Researcher: The target is a YrhB family protein from Streptomyces: MIEESRARELAEEFAKGYSLEMEFAIMPRPPVRRGDIAYFGCQSATFLRTRNWRDMAVGGGPVAVNLVTGECRMLGADEAAEMEL

The starting nanobody is: QVQLVESGGGLVQAGDSLRLSCAASGRTSSILYMGWFRQAPGKERERVASIIGTFGLKDYADSVKGRFTISRDNAKRTLYLQMNTLKPEDTAVYYCAAKDSSGNHYWGQGTQVTVSS

A model of the two together, with the target as the first chain:
Amino acid sequence: MIEESRARELAEEFAKGYSLEMEFAIMPRPPVRRGDIAYFGCQSATFLRTRNWRDMAVGGGPVAVNLVTGECRMLGADEAAEMEL
Amino acid sequence: QVQLVESGGGLVQAGDSLRLSCAASGRTSSILYMGWFRQAPGKERERVASIIGTFGLKDYADSVKGRFTISRDNAKRTLYLQMNTLKPEDTAVYYCAAKDSSGNHYWGQGTQVTVSS
Repeated sequence: MIEESRARELAEEFAKGYSLEMEFAIMPRPPVRRGDIAYFGCQSATFLRTRNWRDMAVGGGPVAVNLVTGECRMLGADEAAEMEL
Repeated sequence: QVQLVESGGGLVQAGDSLRLSCAASGRTSSILYMGWFRQAPGKERERVASIIGTFGLKDYADSVKGRFTISRDNAKRTLYLQMNTLKPEDTAVYYCAAKDSSGNHYWGQGTQVTVSS
């Protein structure tokens, strides 16, 4: 199992590279663990600096990190809502 | 499609504590942001505290840090604001606010908090 600190590094690299039009970053908060998956809160880097809710990105869903494989993916809004994330 | 209803406001004396509640109903699973705003007479509405979803990213206005605590009970779909060491300058209408995953903003009706010296 990948350690949480390493999983966070993977999520940060993934979020930063996810879109060339919008810089995403990982929230400075603990992930939610569900089985072998760690879910890291993700939002626009701008919102994380300004904390203005007008700067929040649509589609900045959690980044899921598989703690066994290290694979990352961005959750869509509908999937995140269904998972109560 | 999200309804927010505040409660817990009232008249208190300086130094007292008060706890505000905001009950959310409707399509609450799509809410990304919840927060408390306040508006004093003759002033602009200002952010007091906010919390981001399950991940619990919290933010506070400088004027309330150390005195107010935001929290959320996900099972009850309720947002709380614990207000300790209240001051006359905290007198305002307090509004619950939310932003959903589509970018829509929702406001409650507001609850009056009055702090007398």

Where does it sit?

Modeller: In the model, its CDR2 lies against the target's Met27 to Arg29 loop and neighbouring strands, while CDR1, CDR3 and framework residues gather around the target's Trp53 and Met56. Numbering runs sequentially along each chain, without an antibody scheme. All structures and binding outcomes here are computed predictions, not experimental measurements.

Researcher: The first mutant changes the binder's Tyr33 to Phe, Phe55 to Leu and Ala98 to Val. How does it fare?

Modeller: It ranks worse than the start, our incumbent, and has no reliable pose. Tyr33 normally touches the target's Trp53 and Met56, while Ala98 only grazes Trp53. Phe55 nestles among target residues including Val32, Tyr39 and Phe40. Leucine may fill that hydrophobic patch less well, but the edits are confounded.

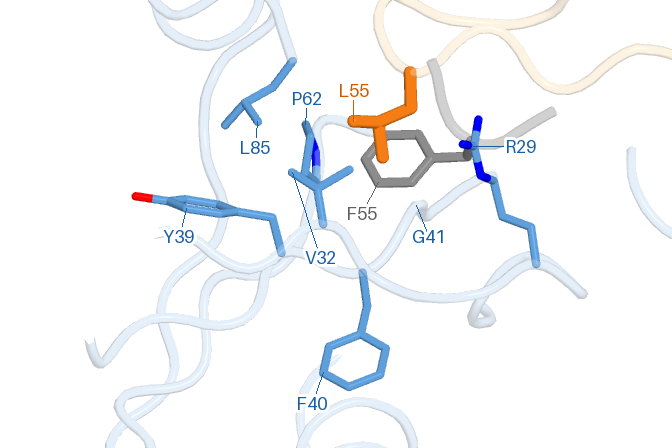
Phe55 to Leu beside the target's Val32, Tyr39 and Phe40, with old side chains gray, new ones orange and target residues blue. These views use one predicted model apiece and draw its polar contacts as dashes; only those that persist from model to model count as bonds in the text.

Researcher: What about Leu32 to Val, in CDR1?

Modeller: Predicted binding is far weaker. Leu32 rests against the target's Met56, and valine, a carbon shorter, may not reach. The mutant's placement is too uncertain to tell.

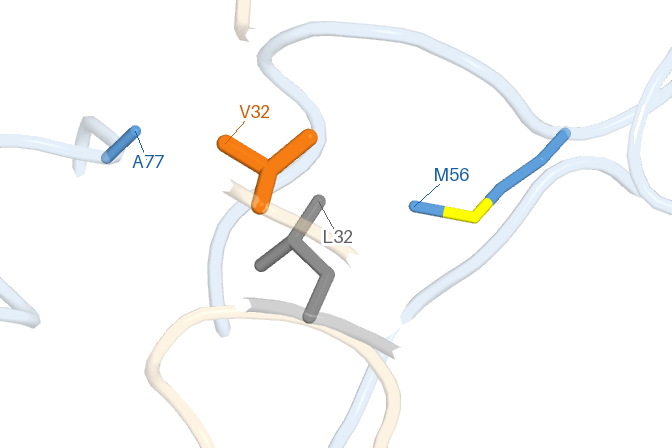
Leu32 to Val near the target's Met56 and Ala77.

Researcher: Gly56 to Lys, Leu57 to Phe and Gly103 to Pro?

Modeller: That is a much poorer predicted binder, with no dependable pose. In the incumbent, Gly56 hydrogen-bonds through its backbone to the target's Arg29, Leu57 lies along that same loop, and Gly103 brushes the target's Val58. Added bulk could crowd the loop, or replacing glycines could strain the backbone.

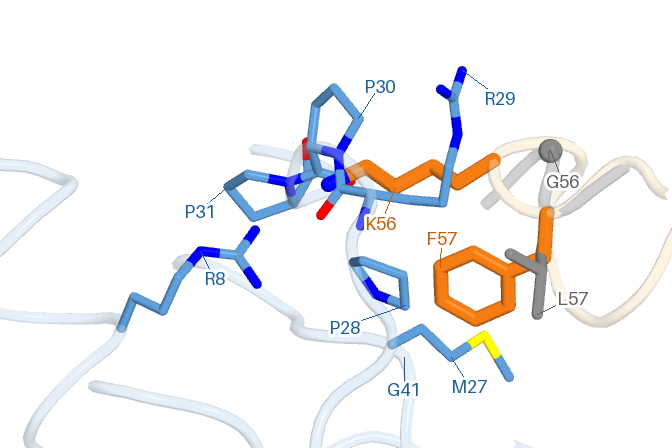
Leu57 to Phe and Gly56 to Lys, overlaid on the earlier pose, with the target's Met27 to Pro31.

Researcher: Tyr33 to Ile, Asp59 to Glu and His105 to Val?

Modeller: It ranks far worse and cannot be placed confidently. Both rings being replaced contact the target's Trp53, and Asp59 forms a salt bridge with the target's Arg51. Glutamate keeps the charge but lengthens the reach. Any of these edits could be responsible.

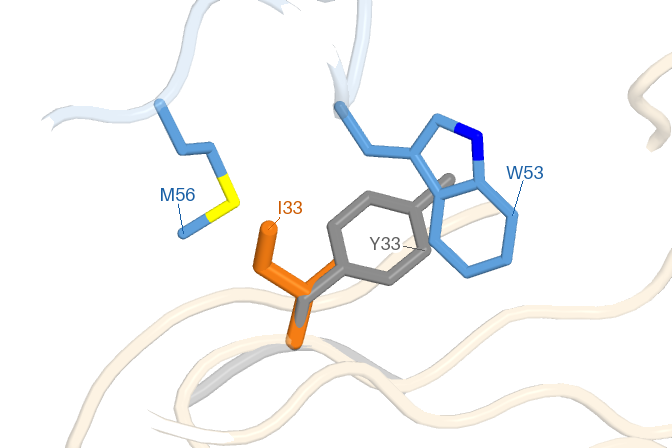
Tyr33 to Ile, overlaid on the earlier pose, with the target's Trp53 and Met56.

Researcher: And Tyr33 to Phe alone?

Modeller: Predicted affinity falls, and the pose is uncertain. Phenylalanine keeps a ring to offer the target's Trp53 and Met56, so the hydroxyl seems to matter, though the starting contacts don't show why.

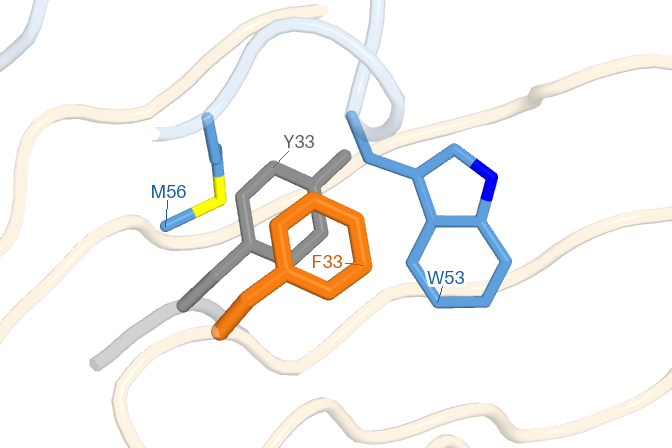
Tyr33 to Phe beside the target's Trp53 and Met56.

Researcher: Ser29 to Gly, Leu57 to Asn and Asp59 to Ser?

Modeller: The calculation disfavors it and settles on no pose. Ser29 only skims the target's Ala81. Likelier costs are trading Leu57's hydrophobic contact with the target's Met27 and Pro28 for a polar amide, and removing the charge opposite its Arg51.

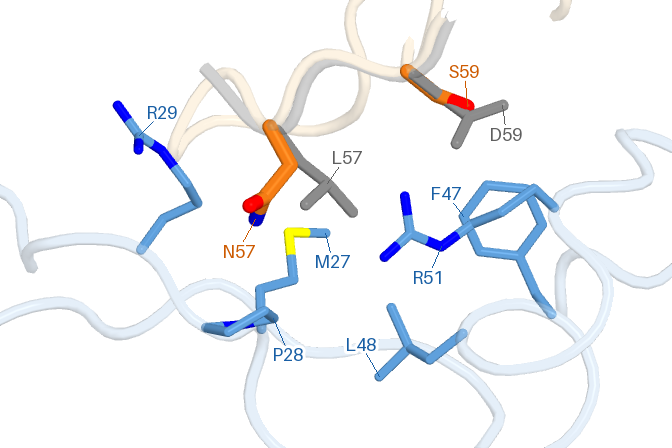
Leu57 to Asn and Asp59 to Ser, overlaid on the earlier pose, with the target's Met27, Pro28 and Arg51.

Researcher: What does Tyr33 to Leu do?

Modeller: Predicted affinity falls sharply, leaving no trustworthy pose. Leucine is hydrophobic but lacks a flat face. Since phenylalanine costs less, I infer that the target's Trp53 and Met56 prefer an aromatic partner.

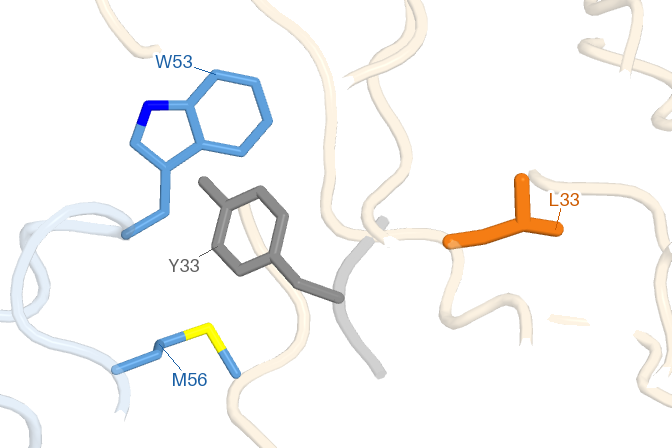
Tyr33 to Leu, overlaid on the earlier pose, with the target's Trp53 and Met56.

Researcher: Ser30 to Asn, Leu32 to Ile and Ser101 to Ala?

Modeller: It is a poorer predicted binder, of uncertain placement. The serines hardly touch the target, whereas Leu32 meets its Met56. Isoleucine, like valine, branches close to the backbone and may fit awkwardly there, though this mutant doesn't isolate that.

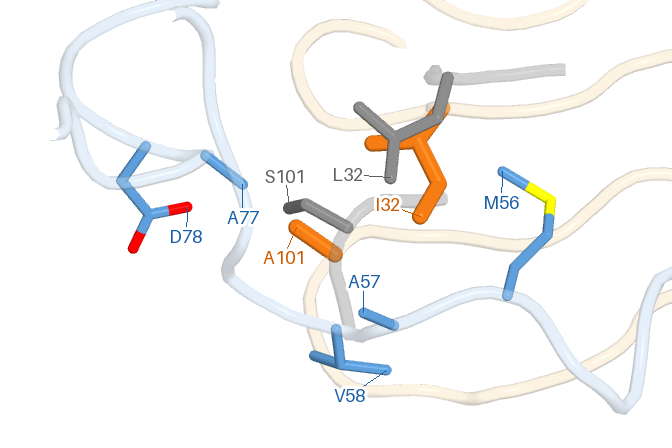
Leu32 to Ile and Ser101 to Ala near the target's Met56, Val58 and Ala77.

Researcher: Tyr33 to Asp?

Modeller: That is strongly disfavored by the calculation, with no credible pose. A short, charged side chain replaces the ring against the target's Trp53 and Met56, probably sacrificing packing where a carboxylate would be hard to bury.

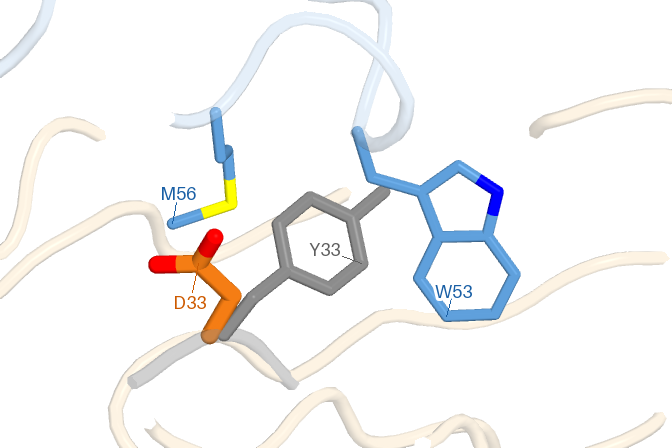
Tyr33 to Asp, overlaid on the earlier pose, with the target's Trp53 and Met56.

Researcher: Ser29 to Phe, Gly56 to Leu and Leu57 to Ile?

Modeller: Predicted binding is much weaker and the placement unresolved. A large ring arrives at CDR1's edge, and CDR2 changes shape where it meets the target's Met27 to Arg29. Gly56 may have no room for a side chain, but here too Leu57 changes with it.

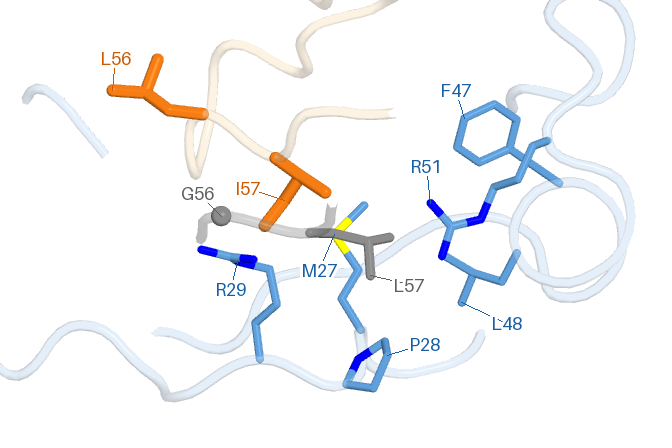
Leu57 to Ile and Gly56 to Leu beside the target's Met27, Pro28 and Arg29.

Researcher: Lys58 to Asn, Asp59 to Asn and Ser102 to Val?

Modeller: This mutant ranks far worse and lacks a firm pose. Lys58 and Ser102 are peripheral, so I suspect Asp59: asparagine has a similar shape but cannot make the salt bridge to the target's Arg51.

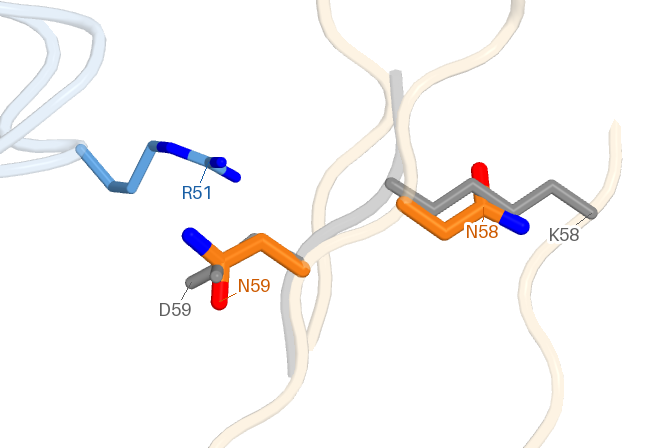
Asp59 to Asn and Lys58 to Asn, overlaid on the earlier pose, with the target's Arg51.

Researcher: Lys58 to Ile, Ser101 to Ile and His105 to Asp?

Modeller: It is a better predicted binder and becomes the incumbent, carrying all three edits forward. Ile101 packs against the target's helical Ala77, which serine only grazed. Asp105 still touches the target's Trp53, and position 58 remains marginal beside its Arg51. The binder's Ile52 loses contact with the target's Met27, and its Lys99 loses a hydrogen bond to Trp53's backbone. The added hydrophobic contact may help, as may removing a positive charge near Arg51, but neither is isolated.

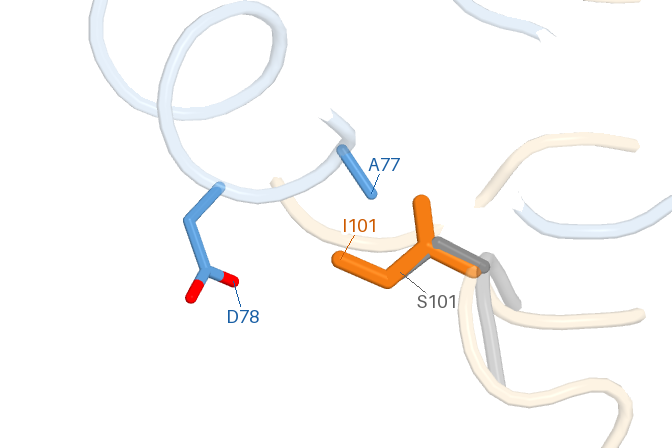
Ser101 to Ile beside the target's Ala77 and Asp78.

Researcher: From there, Tyr33 to Asp, Ile52 to Asn and Ser102 to Gly?

Modeller: Predicted affinity drops steeply, and no pose is convincing. The Tyr33 edit was already costly alone. Asparagine also puts a polar group where Ile52 meets the target's Phe47 and Met56, though its own effect is unknown.

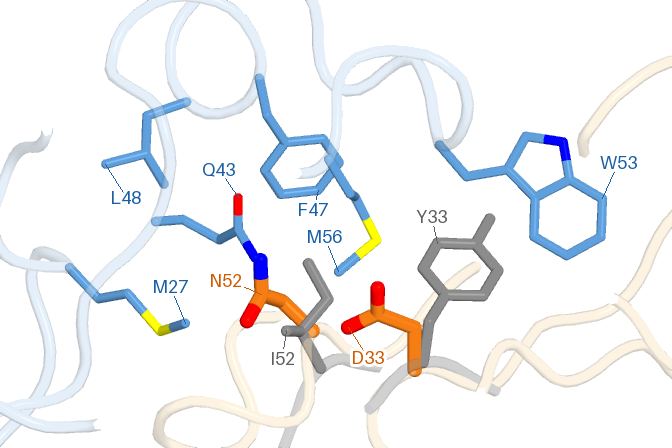
Tyr33 to Asp and Ile52 to Asn, overlaid on the earlier pose, with the target's Phe47, Trp53 and Met56.

Researcher: Leu32 to Val, Tyr33 to Ile and Phe55 to Gly?

Modeller: It ranks far below the incumbent, without a secure pose. The CDR1 edits trim side chains facing the target's Met56, and glycine removes the ring from the patch around its Tyr39 and Phe40. Lost packing in both places is a plausible cause.

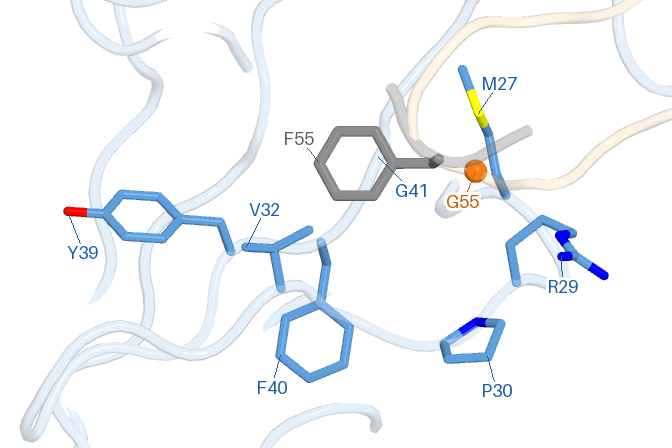
Phe55 to Gly, overlaid on the earlier pose, with the target's Val32, Tyr39 and Phe40.

Researcher: Gly53 to Thr, in the binder's CDR2?

Modeller: Predicted binding is far stronger, making this the incumbent. Neither glycine nor threonine here touches the target consistently. Nearby, the binder's Ile52 and Phe55 gain contact with the target's Met27, while its Leu32 leaves Met56. Threonine restricts the backbone more than glycine, so it may hold CDR2 in a suitable shape, though the contacts alone can't establish that.

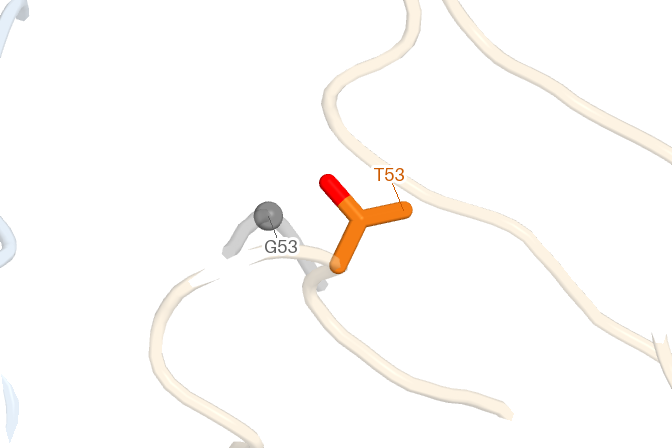
Gly53 to Thr, with no target residue near enough to draw.

Researcher: Ser30 to Lys?

Modeller: The mutant ranks worse, so the incumbent stays. Where serine skimmed the target's Ala81, lysine forms a salt bridge with its Asp78, and the binder's Leu32 picks up the target's Val58. However, the binder's Thr54 loses its hydrogen bond to the target's Glu84 backbone, and Phe55 leaves Met27. The new pairing seems to come at CDR2's expense.

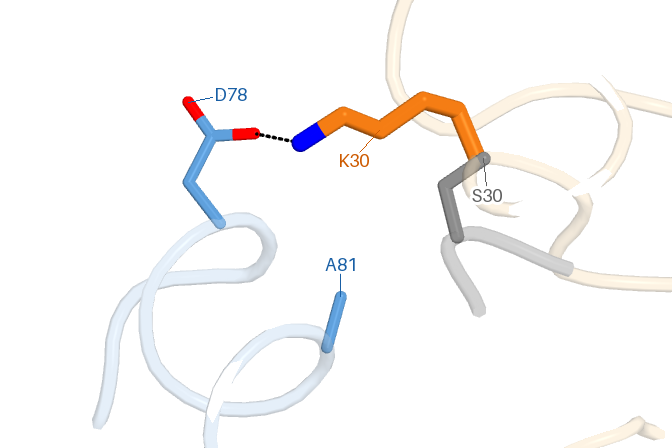
Ser30 to Lys near the target's Asp78 and Ala81.

Researcher: Which design is best overall?

Modeller: The one with Gly53 to Thr, Lys58 to Ile, Ser101 to Ile and His105 to Asp. It ranks far better than the start, with a moderately confident predicted interface: QVQLVESGGGLVQAGDSLRLSCAASGRTSSILYMGWFRQAPGKERERVASIITTFGLIDYADSVKGRFTISRDNAKRTLYLQMNTLKPEDTAVYYCAAKDISGNDYWGQGTQVTVSS

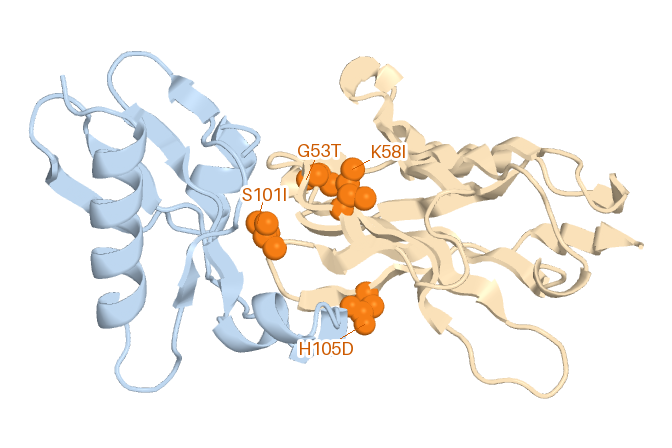
The final complex, target pale blue and binder pale orange, with side chains that differ from the start as orange spheres.

Researcher: So what does this target want?

Modeller: The predictions favor keeping the binder's Tyr33 against the target's Trp53 and Met56, with Phe37, Ala97, Lys99 and Trp107 also surrounding Trp53. In CDR2 they favor threonine at 53, perhaps for loop shape. Evidence from combined edits also supports aromatic Phe55 in the hydrophobic patch, compact Gly56 beside the target's Arg29, aliphatic Ile52 and Leu57 on its Met27, acidic Asp59 opposite its Arg51, and hydrophobic Ile101 on its Ala77.

They argue against replacing Tyr33, especially with something nonaromatic, against shortening Leu32, at least in the starting design, and against adding a peripheral salt bridge that costs CDR2 its contacts.